# Reading a minibinder's interface with an XRE family regulator

The starting design is a helical minibinder of 91 residues that rests against its target, a bacterial transcriptional regulator of the XRE family, mainly through helices 1 and 4.

Target sequence: MNGHNEITIEEGGANVYADLGYTDAAEMQRKSQLAGEIARAIKARRLTQEDAATLLGIDQSKVSRITRGQFRGVSEAKLLELVARLGHDVKIVVGPVRRRAGKIELQFA

Starting design: SRVLRQIENIYVALEALRPYMGGNEEWRELDRMARELVEEAKRGITPEVVRKFRELKRRFRALMKTIPDEGSVDAILAYVAQKMEAMRRAQ

Modelled complex:
Amino acid sequence: MNGHNEITIEEGGANVYADLGYTDAAEMQRKSQLAGEIARAIKARRLTQEDAATLLGIDQSKVSRITRGQFRGVSEAKLLELVARLGHDVKIVVGPVRRRAGKIELQFA
Amino acid sequence: SRVLRQIENIYVALEALRPYMGGNEEWRELDRMARELVEEAKRGITPEVVRKFRELKRRFRALMKTIPDEGSVDAILAYVAQKMEAMRRAQ
């Protein structure tokens, strides 16, 4: 960062939606991560929107909306499916029980 | 620090709004406030910085509620989230 004094020791898991005070922040953060990977993979493969739509099994307008950040109306399950169609293995691991409410996070390997 | 990061997120969001709200008086005031507060927070997280941050955050949320198109709000927030993630990954 810069050379100014700062309070150190950051807990992990920055969530921009939570930082900006929006409700549904955890869900929106996960959807944003999935949508970002979809956009990155389309670009990395140099797919046209038409080719991406065919590969993903959705219309071009939905591809465009997802990659532009307009994914609120798209379920998280659908976004996981799209990531899988782009070549990711998706494994869901439910960790051990905790004495407090657990959390749901995405981790890209 | 977490406070500085949150101020930076608000600033990034405000700058993403500039093409659409650059003539809006409240936007201009918040943009100036955020820019100045980032520099203040870099010098230290004082009680005054925290007070200004809370006011900035309150007014930012109010400004975002004035945007009638939910798709535009969603696009701005996704841009901020993805930009900050990309900056975090850069080494």

On binder helix 4, Leu77 lies against target Tyr17 and Tyr22, Ala78 meets target Gly69 and Phe71, and Asp74 forms a salt bridge with target Arg72. Helix 1 brings Gln6 and Asn9 to target Asp19, while binder Ile10 and Phe60 cover target Leu20.

All structures and outcomes described here are computed, and none has been measured. Each mutant is compared with the reference, the best design so far, which is initially the starting design.

## Target Tyr17, Asp19 and their neighbours

Q: What does L77Q, in binder helix 4, do?

A: It gives a poorer predicted binder. Leu77 sits against target Tyr17 and Tyr22, whereas the glutamine mutant cannot be placed reliably. A polar amide probably suits these aromatic rings less well than a hydrocarbon side chain.

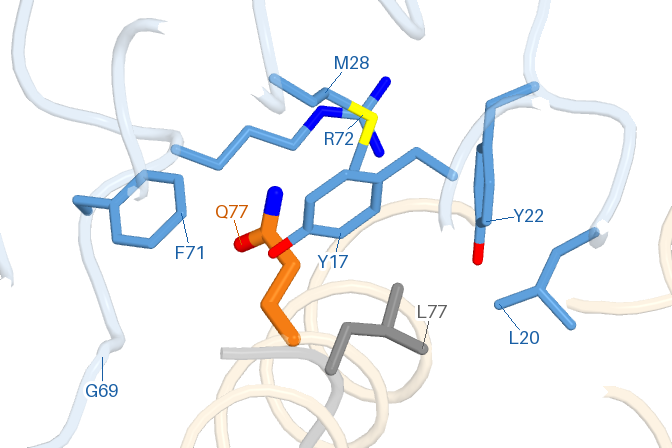
L77Q near target Tyr17 and Tyr22, with the old side chain gray, the new one orange and target residues blue. Each close-up shows one of several predicted models, with close polar atoms joined by dashes; the description keeps to bonds found in a majority of the models.

Q: How does Q6R, in helix 1, fare?

A: This mutant is a better predicted binder and becomes the reference. Gln6 simply rests against target Asp19, while Arg6 forms a salt bridge with it and reaches target Gly13. Charge pairing is a likely reason, although the pose also shifts, bringing binder Lys57, Leu77 and Arg89 against target Asp19, Val16 and Phe108, respectively.

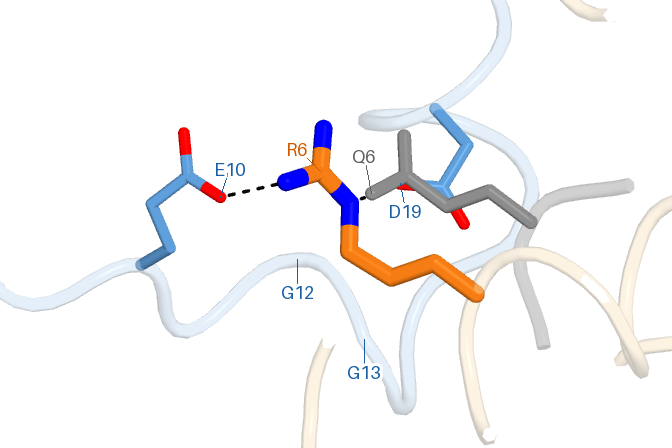
Q6R beside target Gly13 and Asp19.

## Along helix 4 and across to helix 1

Q: What follows from A75S?

A: Predicted binding is about the same, so Ala75 stays. Alanine only grazes target Arg68 and Gly69; serine hydrogen-bonds to the Arg68 backbone and to target Gln70. These bonds may merely repay the cost of taking the hydroxyl out of water.

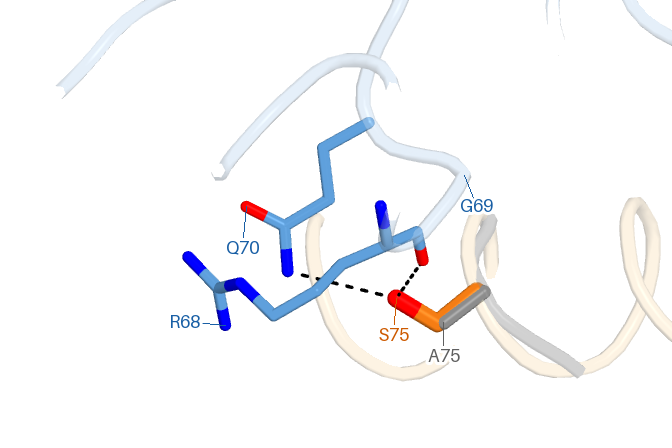
A75S beside target Arg68, Gly69 and Gln70.

Q: What happens with A81Y?

A: The result is a poorer predicted binder. Ala81 lightly brushes target Val16, Tyr17, Gln29 and Ser32. Tyrosine presses against target Gln29, Ser32 and Gln33, but binder Gln82 loses target Gly36 and binder Arg89 loses target Phe108. The bulky ring may lever this end of the helix away.

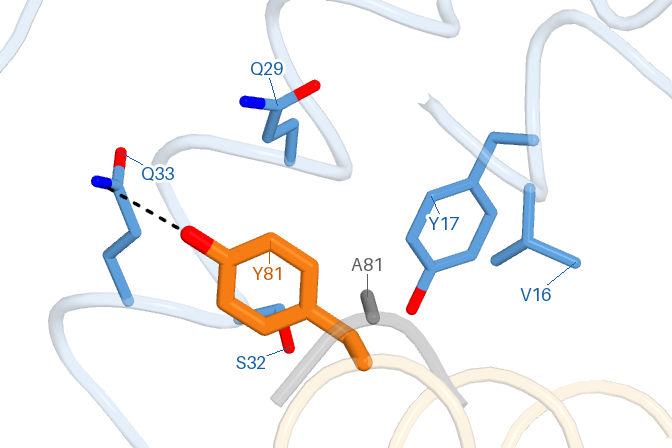
A81Y among target Gln29, Ser32 and Gln33.

Q: How does L77N compare with the reference?

A: It is a far poorer predicted binder. Leu77 now touches target Val16, Tyr17, Leu20 and Tyr22, and with asparagine no dependable pose emerges. As with glutamine, a polar group seems ill suited to this hydrophobic patch, and asparagine also has less reach.

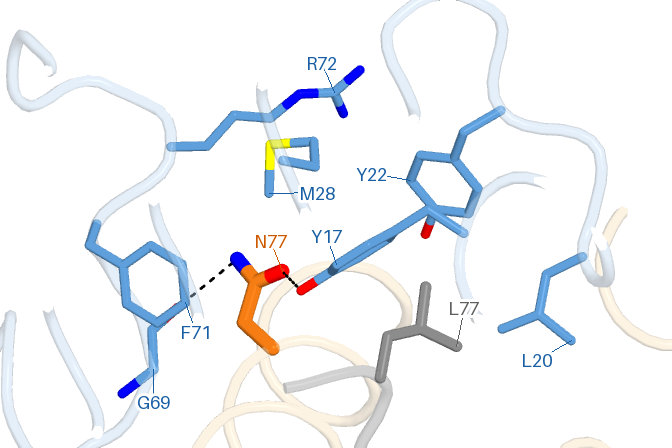
L77N facing target Tyr17, Leu20 and Tyr22.

Q: What is the effect of R6L + D74R?

A: The pair makes a much poorer predicted binder, whose placement is uncertain. It removes the salt bridges from binder Arg6 to target Asp19 and from binder Asp74 to target Arg72, and may set two arginines against each other. Neither edit's share can be separated out.

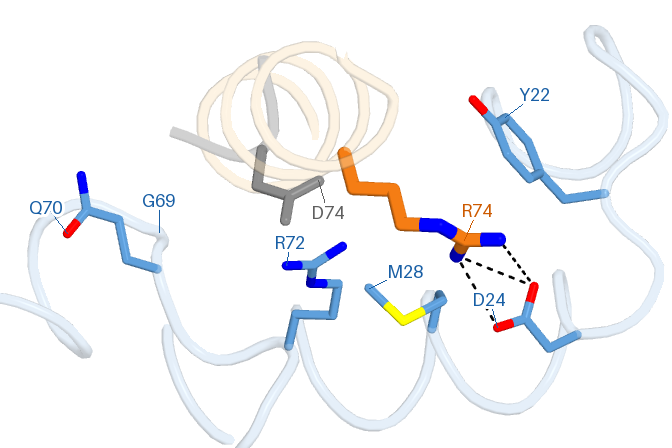
D74R near target Gln70 and Arg72.

Q: Where does A81S rank?

A: It is a better predicted binder, and the edit is carried forward. In place of alanine's faint contacts, Ser81 hydrogen-bonds to target Gln29 and Ser32; binder Glu70 also gains a salt bridge with target Arg72. Serine plausibly satisfies these polar neighbours without tyrosine's bulk.

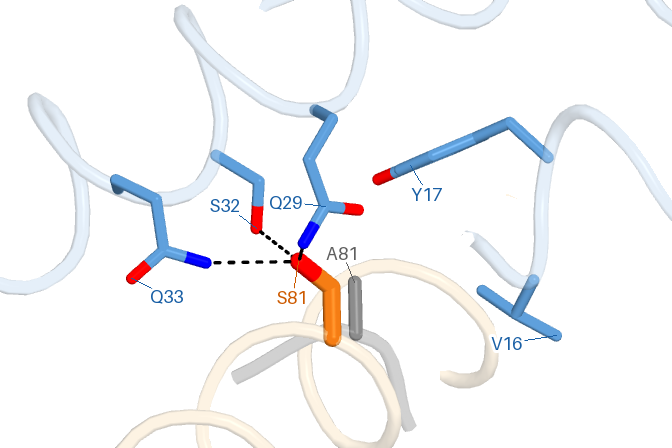
A81S beside target Gln29 and Ser32.

## Around target Asp19 and Gln70

Q: What does F53R, in helix 3, change?

A: The mutant is a far poorer predicted binder. Phe53 hardly reaches target Asp19, and Arg53 finds no lasting partner on the target, though binder Asn9 gains a hydrogen bond to Asp19. These contacts do not explain the drop; the phenylalanine may support the binder's own fold.

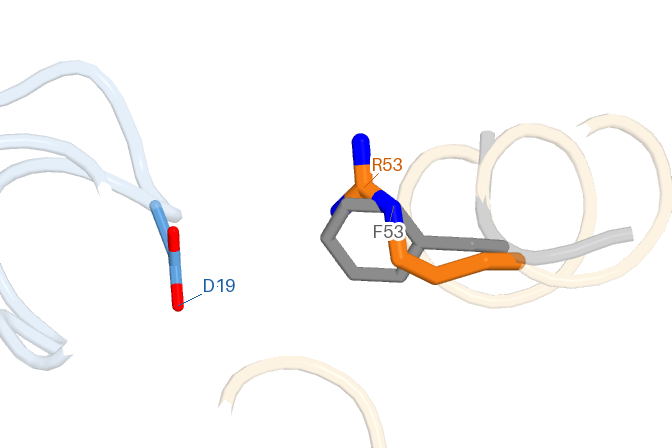
F53R near target Asp19.

Q: With Ser81 in place, what does A75S do?

A: Again predicted binding is essentially unchanged, and the reference keeps alanine. Serine replaces a glancing contact with the same hydrogen bonds to the target's Arg68 backbone and Gln70, so added bonds need not improve a design.

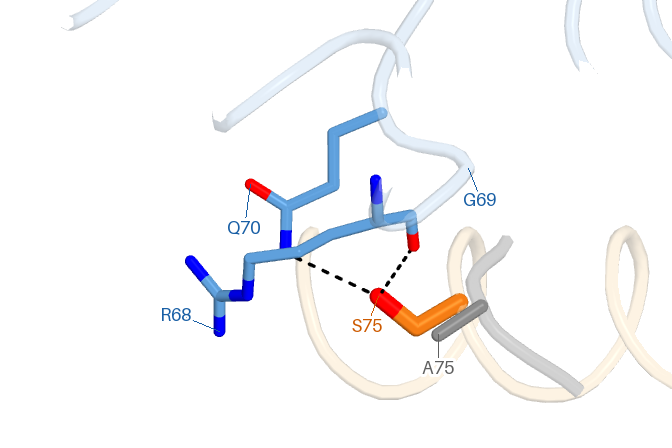
A75S next to target Arg68 and Gln70.

Q: How does N9A, in helix 1, turn out?

A: It yields a better predicted binder, the new reference. Asn9 leans on target Val16, whereas Ala9 has no consistent target contact. Binder Arg6 gains a salt bridge with target Glu10 but loses its packing against Asp19. The contacts leave the cause unclear, though alanine's preference for helices may contribute.

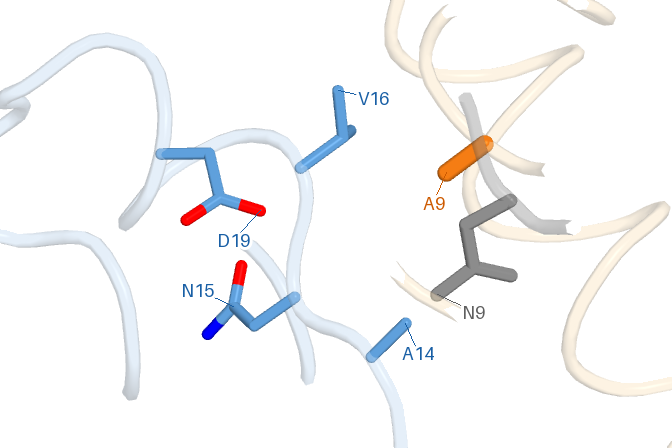
N9A near target Val16 and Asp19.

Q: What comes of G71I, in helix 4?

A: A far poorer predicted binder results. Gly71 just skims target Gln70, and the isoleucine mutant has no trustworthy placement. A branched side chain may crowd the target loop or strain a backbone shape that glycine allows.

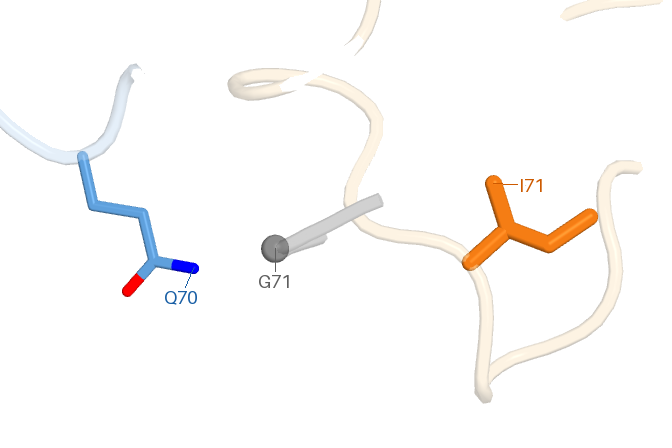
G71I laid onto the earlier design's pose, beside target Gln70.

Q: How does D74E + L77Q fare?

A: This is a much poorer predicted binder, with no well-defined pose. Asp74 makes only light contact with target Arg68, Gly69 and Gln70 here, while Leu77 fills the hydrophobic patch. L77Q was unfavorable alone, making it a likely contributor, but the longer acid at position 74 may matter too.

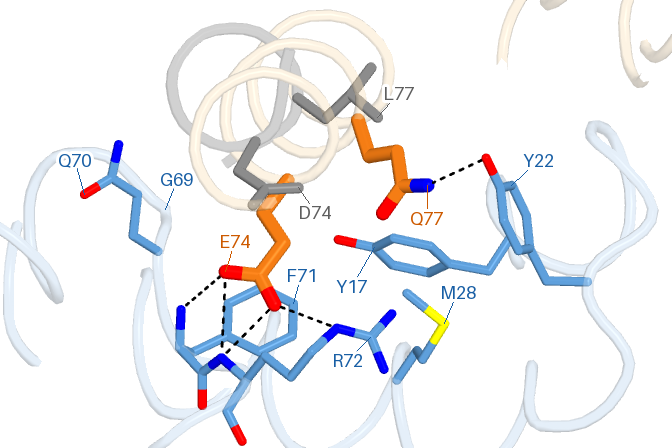
D74E + L77Q near target Tyr17, Tyr22, Gln70 and Arg72.

Q: What about S72L + A75S?

A: Together they give a better predicted binder, and both enter the reference. Ser75 again bonds to the target's Arg68 backbone and Gln70, while neither serine nor leucine at binder position 72 holds a target contact. The pose shifts: binder Gly71 and Asp74 engage target Gln70, and binder Arg6 meets target Ala14 but loses its bridge to Glu10. A75S was neutral in earlier references and S72L is untested alone, so the credit stays with the pair.

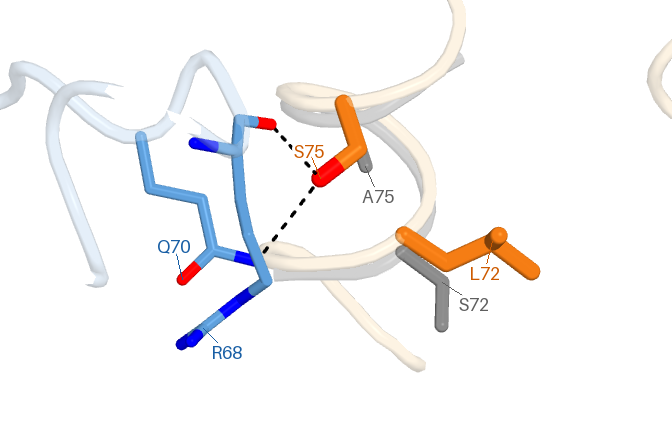
S72L + A75S near target Arg68 and Gln70.

## Helix 1 and the far end of helix 4

Q: What does S81Q do?

A: It makes a poorer predicted binder. Ser81 now hydrogen-bonds to target Gln29, Ser32 and Gln33. Glutamine instead reaches the backbone of target Ala14 and Val16, and binder Ala78 loses its backbone hydrogen bonds to target Tyr17 and Ser32. Like tyrosine, a larger residue seems to disturb the helix's close seating.

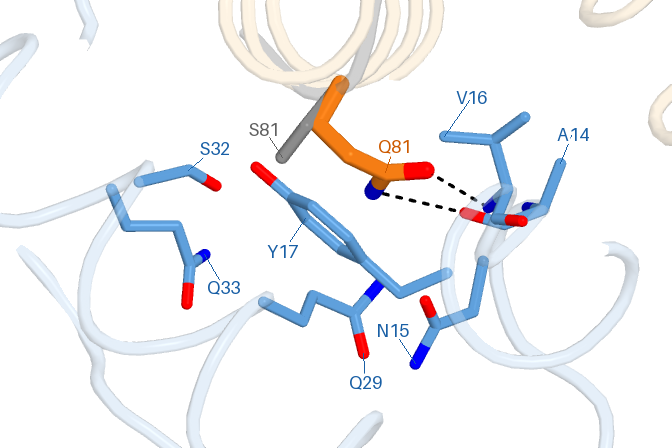
S81Q among target Ala14, Val16, Gln29 and Ser32.

Q: How does R5I compare?

A: It is about level in predicted binding and is not kept. Ile5 rests on target Ala14, which Arg5 scarcely reaches, but this small hydrophobic contact apparently adds little.

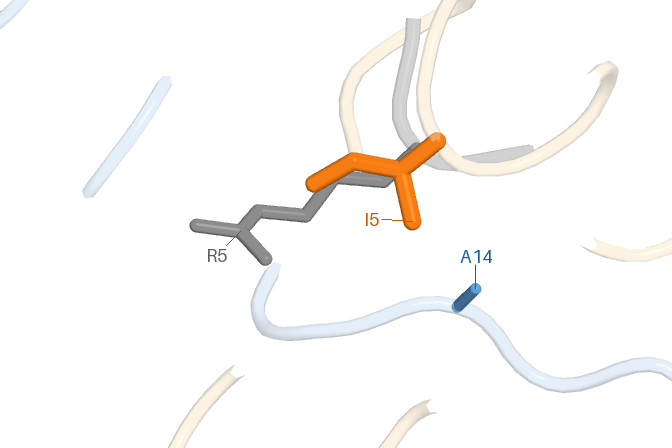
R5I beside target Ala14.

Q: What is the outcome of R6S?

A: The design becomes a far poorer predicted binder. Arg6 lies against target Ala14 and pairs with Asp19, whereas Ser6 hydrogen-bonds to the backbone of target Gly13. A short, neutral side chain probably cannot replace arginine's reach and charge, which also fits arginine's advantage over glutamine.

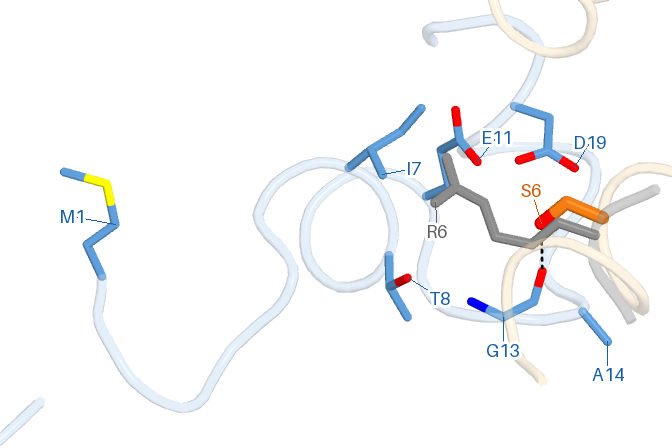
R6S near target Gly13, Ala14 and Asp19.

Q: What follows from R89Q?

A: Predicted binding hardly moves, and Arg89 stays. Glutamine gives up arginine's contact with target Phe108, and binder Arg6 slips off target Ala14, suggesting that both contacts are peripheral.

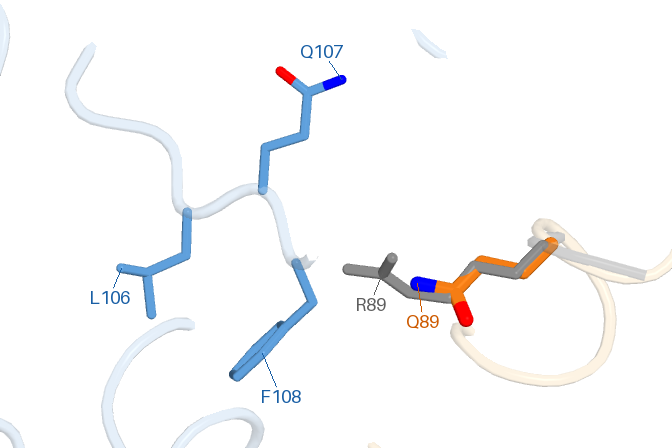
R89Q near target Phe108.

## The whole interface

The best design of the series carries Q6R + N9A + S72L + A75S + S81 in place of Ala81 (A81S). It is a far better predicted binder than the start, and its interface is modelled with confidence.

Final design: SRVLRRIEAIYVALEALRPYMGGNEEWRELDRMARELVEEAKRGITPEVVRKFRELKRRFRALMKTIPDEGLVDSILAYVSQKMEAMRRAQ

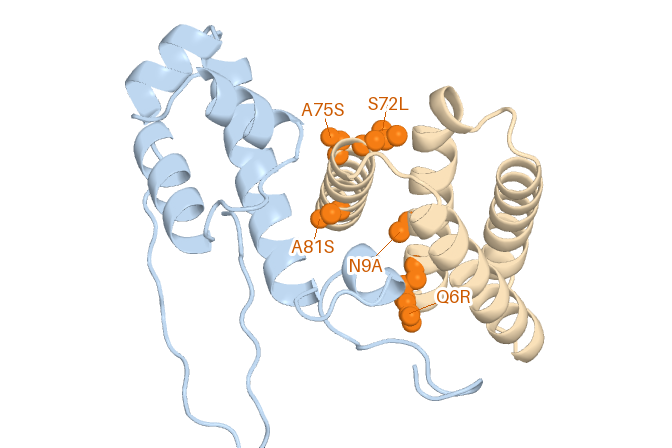
The final complex, with the target pale blue, the binder pale orange and side chains that differ from the start as orange spheres.

The predictions favor three main features in the binder: a hydrophobic leucine at 77 against target Val16, Tyr17, Leu20 and Tyr22; a long, positive arginine at 6 for target Asp19; and a small, polar serine at 81 among target Gln29, Ser32 and Gln33. They also favor binder Ala9, Leu72 together with Ser75, and keeping Phe53 and Gly71. Binder Asp74 complements target Arg72, although no mutant isolates its value, and positions 5 and 89 tolerate the edits tried.

The changes to avoid, by the same predictions, are polar amides at binder position 77, large side chains at 71 or 81, arginine at 53, and loss of the positive charge at 6.